Client: The target is selenide, water dikinase SelD, from Gammaproteobacteria.

Target sequence: YDLGNGTSIISTTDFFMPIVDNPFDFGRIAATNAISDIFAMGGKPLMAIAILGWPINTIPPEVAREVIDGGRFACQQAGIALAGGHSIDAPEPIFGLAVTGVVPTERVKRNSTA

Starting minibinder: SKRYRMNVNMIFITYDEDGNEVVLDVEDIDEEFEADIEDILSIIEEVPLLAFNLFLNSKARRLSLTVIIYQIDN

In silico complex, binder last:
């Protein structure tokens, strides 16, 4: 795969603290926002990794698993793989999907100057 | 190895009493460098983790990160 053919790599991540009470919906919404940012730039999402911050002494890991499942659902709906993830101890729940995609370089230059 | 240009944009966001987004800070980084494709893949994995740590040390409740990398000719 050759990046020198006028193709740019883009990676978008949105980190959110909880915006809804349901953990599955929290994960789904956060992931959907990150995937949508690739499409908004005119790109094609290819794959994603999950980054989760979790207060391990305060909230059970079963709840964190629901957040990840929500993110996985959004990836499945978008037709991309959730290729991995990182879990990090944090004082509050935080979730972001780092979505990697490609876009023609000429489109990126126009968008960055807008 | 090839020559690349990278733009990193970070927008740190919080919310007011009405639930409206309020921008706390914007960071833009624009760099040129030489790298192999393996270095590019490592950057794509590492930058979101660095941004996560910046987010933890901030007052923001949302962080929007965009990384754009493309090849440039010498």
């Amino acid at each position: 795969y050759d990046l020198g053919n006028g193709t740019s790599i883009i990676s978008t991540t949105d980190f959110f603290m909880p915006i809804v009470d349901n953990p599955f919906d929290f994960g789904r919404i956060a992931a959907t926002n990150a995937i949508s940012d690739i499409f908004a730039m005119g790109g094609k999402p290819l794959m994603a990794i999950a980054i989760l911050g979790w207060p391990i002494n305060t909230i059970p890991p079963e709840v964190a698993r629901e957040v990840i499942d929500g993110g996985r659902f959004a990836c499945q709906q978008a037709g991309i793989a959730l290729a991995g993830g990182h879990s990090i101890d944090a004082p509050e729940p935080i979730f972001g999907l780092a979505v990697t995609g490609v876009v023609p370089t000429e489109r990126v230059k126009r968008n960055s100057t807008a | 190895s090839k020559r690349y240009r990278m733009n990193v944009n970070m927008i740190f966001i919080t919310y007011d009493e009405d639930g409206n987004e309020v921008v706390l800070d914007v960071e833009d980084i624009d760099e040129e460098f030489e790298a192999d494709i393996e270095d590019i893949l490592s950057i794509i994995e590492e930058v979101p983790l660095l941004a996560f740590n910046l987010f933890l040390n901030s007052k923001a409740r949302r962080l929007s990160l965009t990384v754009i990398i493309y090849q440039i000719d010498n």

Consultant: Every structure and binding effect here is a computer prediction, with nothing measured.

Client: What comes of giving the binder glutamate in place of Ile37 and isoleucine in place of Val67?

Consultant: Predicted affinity holds steady, and the starting design remains the parent. Helix position 37 gives up its contact with target Leu3 and only grazes Tyr1. On the binder's third strand, Ile67 keeps the backbone hydrogen bond to target Ser11 and adds side-chain contact. Loss and gain may cancel.

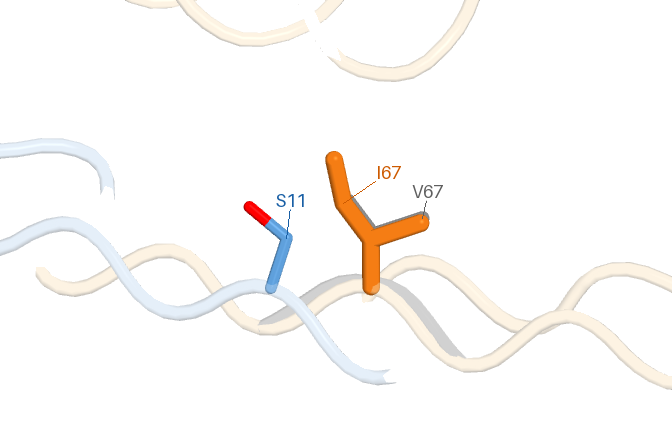
Isoleucine in place of Val67 beside target Ser11, with the old side chain gray, the new one orange and target residues blue. The close-ups each come from a single predicted structure, whose polar contacts are dashed; only those that persist from model to model count as bonds in the text.

Client: And histidine in place of Phe52, on the helix?

Consultant: Predicted affinity falls. Phe52 rests on a nonpolar target patch formed by Phe15, Ile51, Gly53, Ile88 and Ile94. The smaller, more polar histidine loses Gly53 and Ile94, so it probably covers that patch less well.

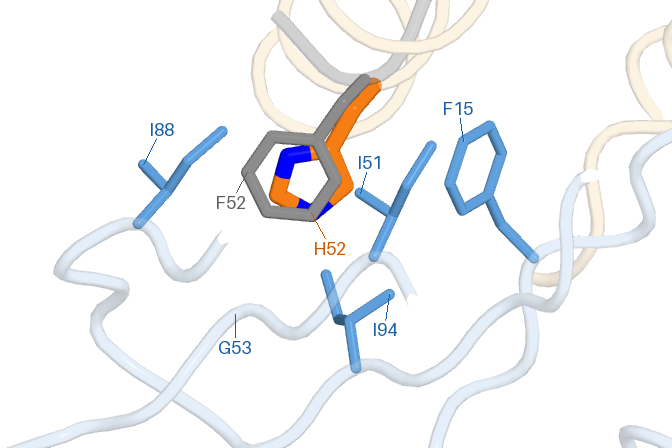
Histidine in place of Phe52, with target Phe15, Ile51, Gly53, Ile88 and Ile94.

Client: How about asparagine in place of Arg61, serine in place of Val67 and phenylalanine in place of Ile69?

Consultant: The variant is computed to be neutral, so the parent stays. These strand positions keep their backbone hydrogen bonds to target Met17, Ser11 and Ile9, which may explain the tolerance. Arg61's side-chain contact with Met17 and salt bridge to target Glu92 disappear at no evident net cost.

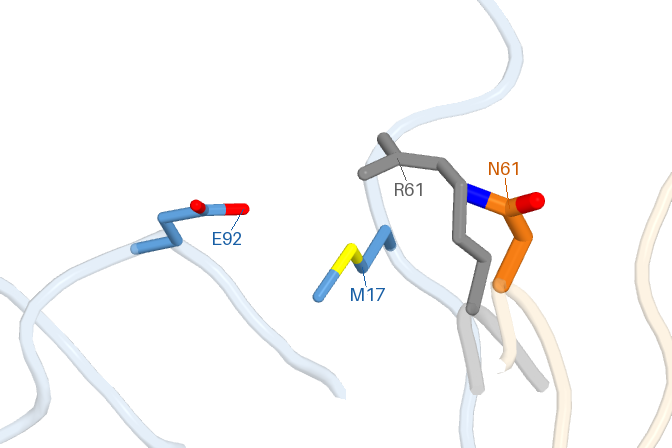
Asparagine in place of Arg61, with target Met17 and Glu92.

Client: What about leucine in place of Ile40, asparagine in place of Leu56 and leucine in place of Ala60?

Consultant: Together they are computed to be unfavorable. Helix position 40 loses its faint touch on target Ile9, loop position 60 still only brushes target Met17, and binder Arg61 loses its salt bridge. Asn56 still meets target Ile94, but a polar amide may suit that hydrocarbon poorly. No edit can be blamed alone.

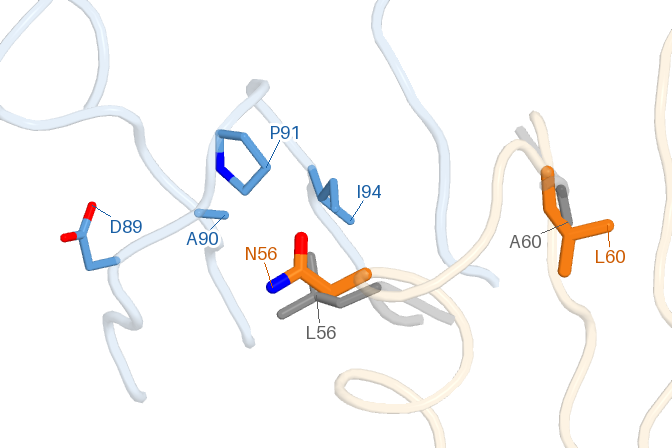
Asparagine in place of Leu56 and leucine in place of Ala60, with target Asp89, Ala90, Pro91 and Ile94.

Client: Suppose the binder has lysine in place of Glu17, isoleucine in place of Val67 and proline in place of Asp73?

Consultant: Predicted affinity rises, and this variant becomes the parent. Ile67 again adds contact with target Ser11, while loop positions 17 and 73 have no lasting target contact before or after. Removing acidic residues might help near an acidic target surface, but the edits' contributions cannot be separated.

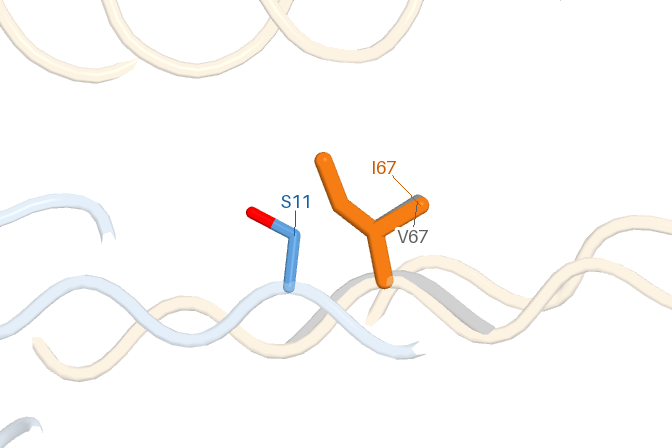
Isoleucine in place of Val67, with target Ser11.

Client: What does methionine in place of Leu56 do?

Consultant: It leaves predicted affinity about level and is not adopted. The longer, flexible side chain leaves target Ile94 for Ala90 and Pro91 in a neighboring loop, apparently an even trade of nonpolar contacts.

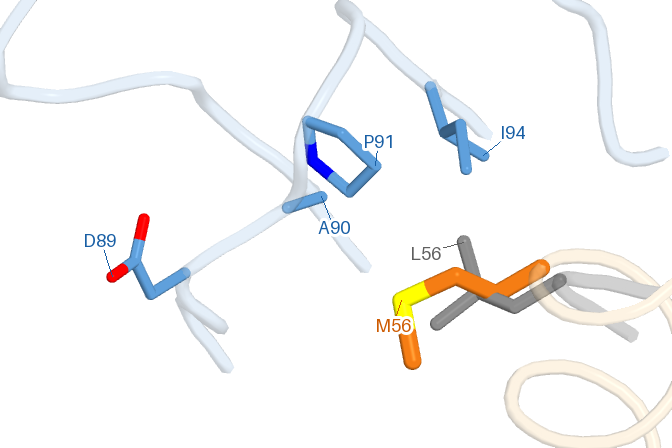
Methionine in place of Leu56, with target Ala90, Pro91 and Ile94.

Client: And methionine in place of Leu49, further back along the helix?

Consultant: That edit is computed to be unfavorable. Methionine keeps leucine's contacts with target Ile51 and His86 and also reaches Ile88, so lost contact is not the explanation. Branched leucine may fit better, or pay less for being held still.

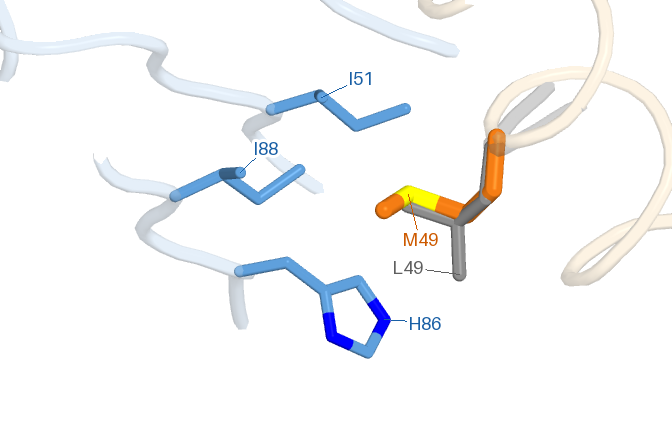
Methionine in place of Leu49, with target Ile51, His86 and Ile88.

Client: What happens with phenylalanine in place of the binder's Ala51?

Consultant: Predicted affinity falls. Like alanine, the ring only skims target Phe15. Elsewhere, binder Tyr15 gains contact with target Ile19 while binder Ile68 loses target Ile10, hinting that extra bulk on the helix shifts the binder's seating.

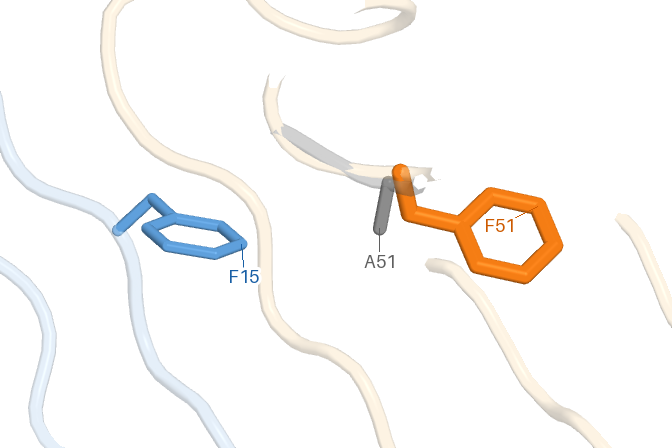
Phenylalanine in place of Ala51, with target Phe15.

Client: How does it fare with valine in place of Ile40, valine in place of Leu49 and glycine in place of Ala60?

Consultant: Predicted affinity falls sharply, and no reliable bound arrangement emerges, so the new contacts are unknown. Of the original residues, only Leu49 had a firm hold, on target Ile51 and His86. Shortening it could matter, though valine also favors helices less and glycine could loosen the loop.

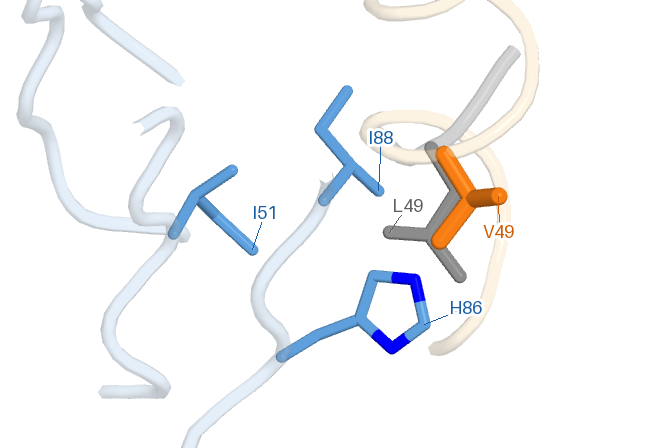
Valine in place of Leu49, with target Ile51, His86 and Ile88.

Client: What about phenylalanine in place of Tyr4, threonine in place of Pro48 and valine in place of Ile67?

Consultant: The combination is computed to be unfavorable. Phe4, on the first strand, newly reaches target Leu3. Helix position 48 moves from target Ala98 to Phe15 and Ile51, bringing a hydroxyl into nonpolar surroundings, and position 67 loses side-chain contact with target Ser11. Either of those last changes could contribute.

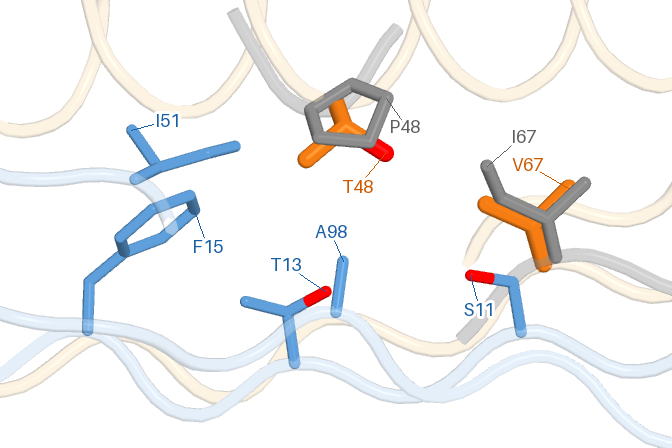
Threonine in place of Pro48 and valine in place of Ile67, with target Ser11, Phe15, Ile51 and Ala98.

Client: On the third strand, what of tyrosine in place of Arg62, valine in place of Ile68 and arginine in place of Ile69?

Consultant: There is a large fall in predicted affinity. Tyr62 lies against target Asp14 and Phe16 but cannot form arginine's salt bridge to Asp14. Val68 keeps target Ile10 and Val108 but falls short of Met41, while Arg69 retains the backbone bond to target Ile9. The lost charge pair and reduced packing are both plausible causes.

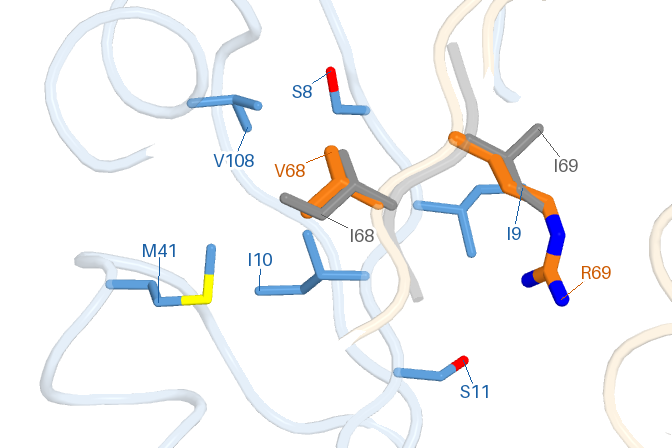
Valine in place of Ile68 and arginine in place of Ile69, with target Ile9, Ile10, Met41 and Val108.

Client: What does tyrosine in place of Phe52 do?

Consultant: Predicted affinity falls. The ring touches the same target residues as before, so the contacts don't explain it. The added hydroxyl may be costly to bury, which would agree with histidine's result: this patch seems to dislike polar groups.

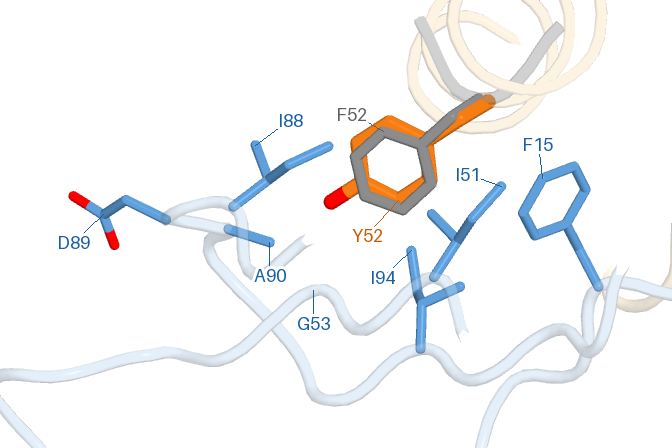
Tyrosine in place of Phe52, with target Phe15, Ile51, Gly53, Ile88 and Ile94.

Client: And lysine in place of Ile11 together with methionine in place of Leu56?

Consultant: The pair is computed to be favorable, and both edits pass into the new parent. Met56 again swaps target Ile94 for Ala90 and Pro91. Since that edit was neutral alone, the gain points to Lys11 or the combination. Position 11, on the first strand, makes no persistent target contact either way, so its effect is presumably indirect, perhaps through charge.

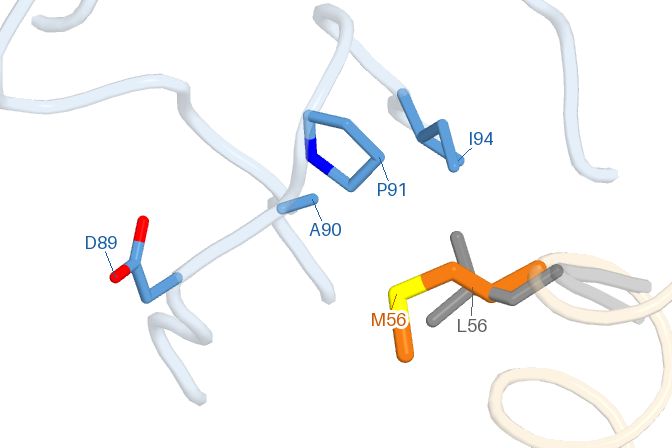
Methionine in place of Leu56, with target Ala90, Pro91 and Ile94.

Client: How about tryptophan in place of Phe55 and valine in place of Ser64?

Consultant: Predicted affinity falls steeply. Helix residue Phe55 nestles against target Phe15, Met17 and Ile94. Tryptophan adds Phe16, but binder Arg61 loses its backbone bond to Met17, as though the larger ring pries open the strand pairing. Val64 may contribute too, placing a nonpolar group near target Asp14 and Asp37.

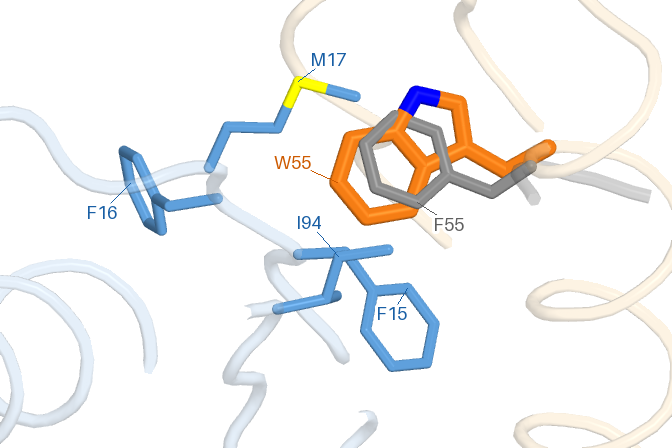
Tryptophan in place of Phe55, with target Phe15, Phe16, Met17 and Ile94.

Client: What if there is arginine in place of Phe55 and arginine in place of Ala60?

Consultant: That is computed to be strongly unfavorable. Arg55 keeps target Met17 and Ile94 but loses Phe15, and Arg60 gives up alanine's light touch on Met17. Arg61's backbone bond breaks again. A charge probably suits this nonpolar site poorly, though neither edit is isolated.

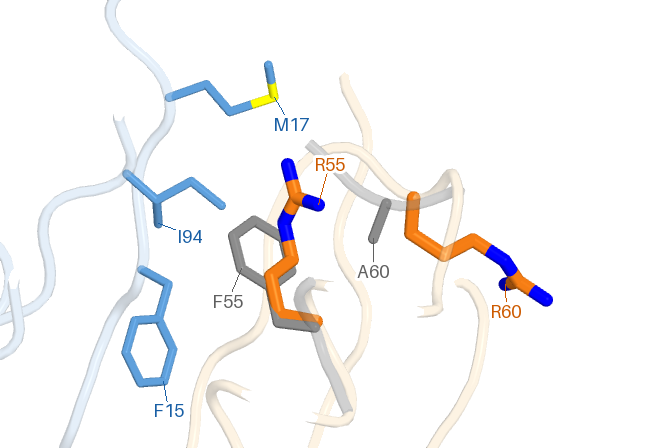
Arginine in place of both Phe55 and Ala60, with target Phe15, Met17 and Ile94.

Client: And valine in place of Ala51, tyrosine in place of Phe55 and asparagine in place of Arg61?

Consultant: Predicted affinity falls a long way. Val51 still only grazes target Phe15. Tyr55 exchanges packing against target Met17 for a hydrogen bond to its backbone, while position 61 loses its own bond to that backbone. Asn61 kept that bond in an earlier variant, so tyrosine may be competing for it.

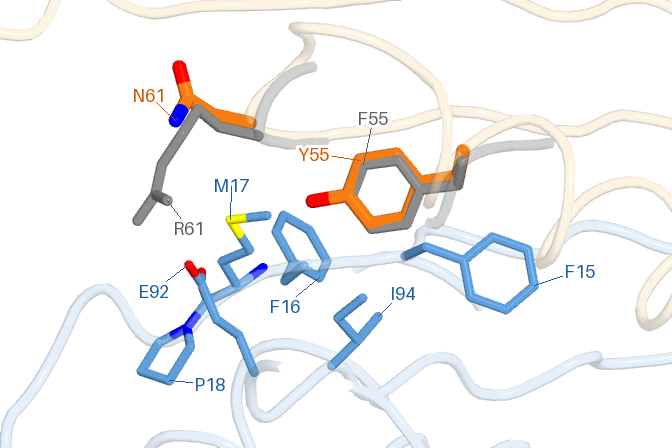
Tyrosine in place of Phe55 and asparagine in place of Arg61, with target Phe15, Phe16, Met17 and Ile94.

Client: What comes of valine in place of Ile44, leucine in place of Arg62 and leucine in place of Ile67?

Consultant: The variant is computed to be highly unfavorable, with no trustworthy model of the complex. In the parent, helix residue Ile44 meets target Ile9, Arg62 pairs with target Asp14, and Ile67 lies against target Ser11. Leucine cannot form that salt bridge and favors strands less than isoleucine, but the cause remains uncertain.

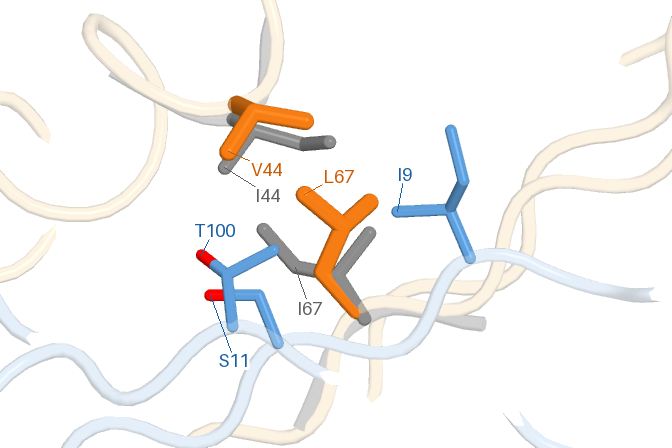
Leucine in place of Ile67 and valine in place of Ile44, with target Ile9, Ser11 and Thr100.

Client: What about tryptophan in place of Phe52 and alanine in place of Arg61?

Consultant: Predicted affinity falls markedly. Trp52 keeps phenylalanine's partners and adds target Leu52, but binder Ile68 loses target Ile10, suggesting that the bigger ring displaces the binder. Ala61 keeps its backbone bond to target Met17 but loses side-chain contact, so it may share the cost.

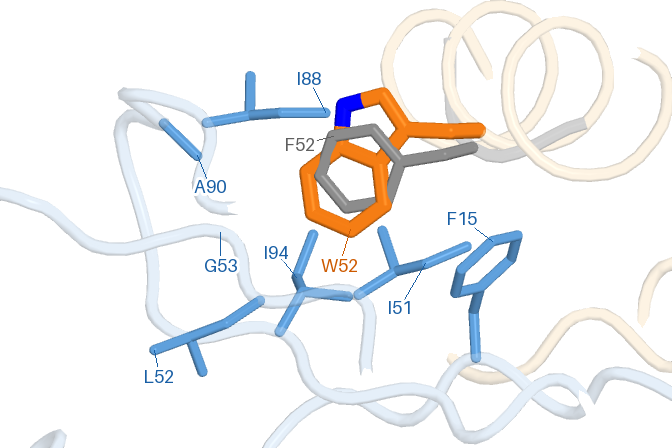
Tryptophan in place of Phe52, with target Phe15, Ile51, Leu52, Ile88 and Ile94.

Client: And lysine in place of Ser64?

Consultant: Predicted affinity rises, and the edit is kept. In the parent, this strand residue only brushes target Thr13 and Asp14. Lysine extends that light contact to target Asp37. No steady salt bridge appears, but a positive charge near these aspartates plausibly attracts them.

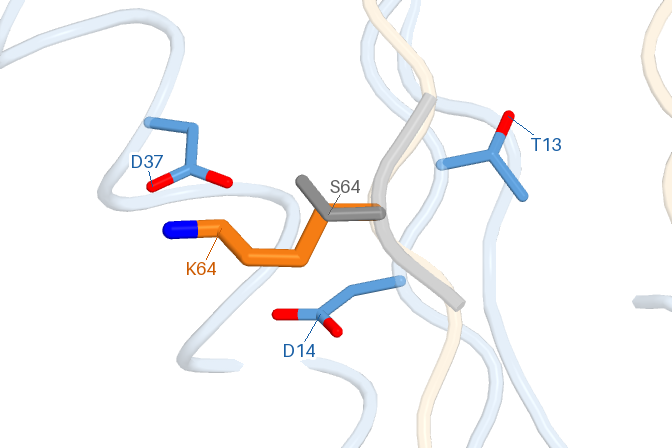
Lysine in place of Ser64, with target Thr13, Asp14 and Asp37.

Client: Which design is best overall?

Consultant: That last variant, whose predicted affinity is far above the starting design's and whose interface is modelled with confidence. It carries Lys11, Lys17, Met56, Lys64, Ile67 and Pro73.

Final sequence: SKRYRMNVNMKFITYDKDGNEVVLDVEDIDEEFEADIEDILSIIEEVPLLAFNLFMNSKARRLKLTIIIYQIPN

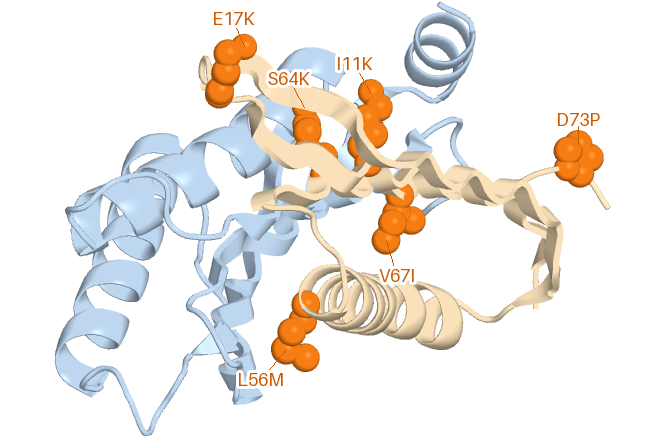
The final complex, with the target pale blue, the binder pale orange and side chains that differ from the start as orange spheres.

Client: So what does this target want from a binder?

Consultant: The predictions favor a strand paired with the target's backbone from Ile9 to Met17, through binder positions 61, 63, 65, 67 and 69. Along it, they favor Arg62 and Lys64 near target Asp14, and Ile68 against target Ile10, Met41 and Val108. Positions 61, 67 and 69 tolerate some variety.

On the helix, they favor nonpolar side chains of the right size: Phe52 and Phe55 around target Phe15 and Ile94, Leu49 against target Ile51 and His86, a small residue at 51, and leucine or methionine at 56. Added positive charge away from the interface may also help.

They argue against polar or larger groups at 52 and 55, removing the charge at 62, and disturbing the backbone bond to target Met17. Touching more of the target does not by itself raise predicted affinity.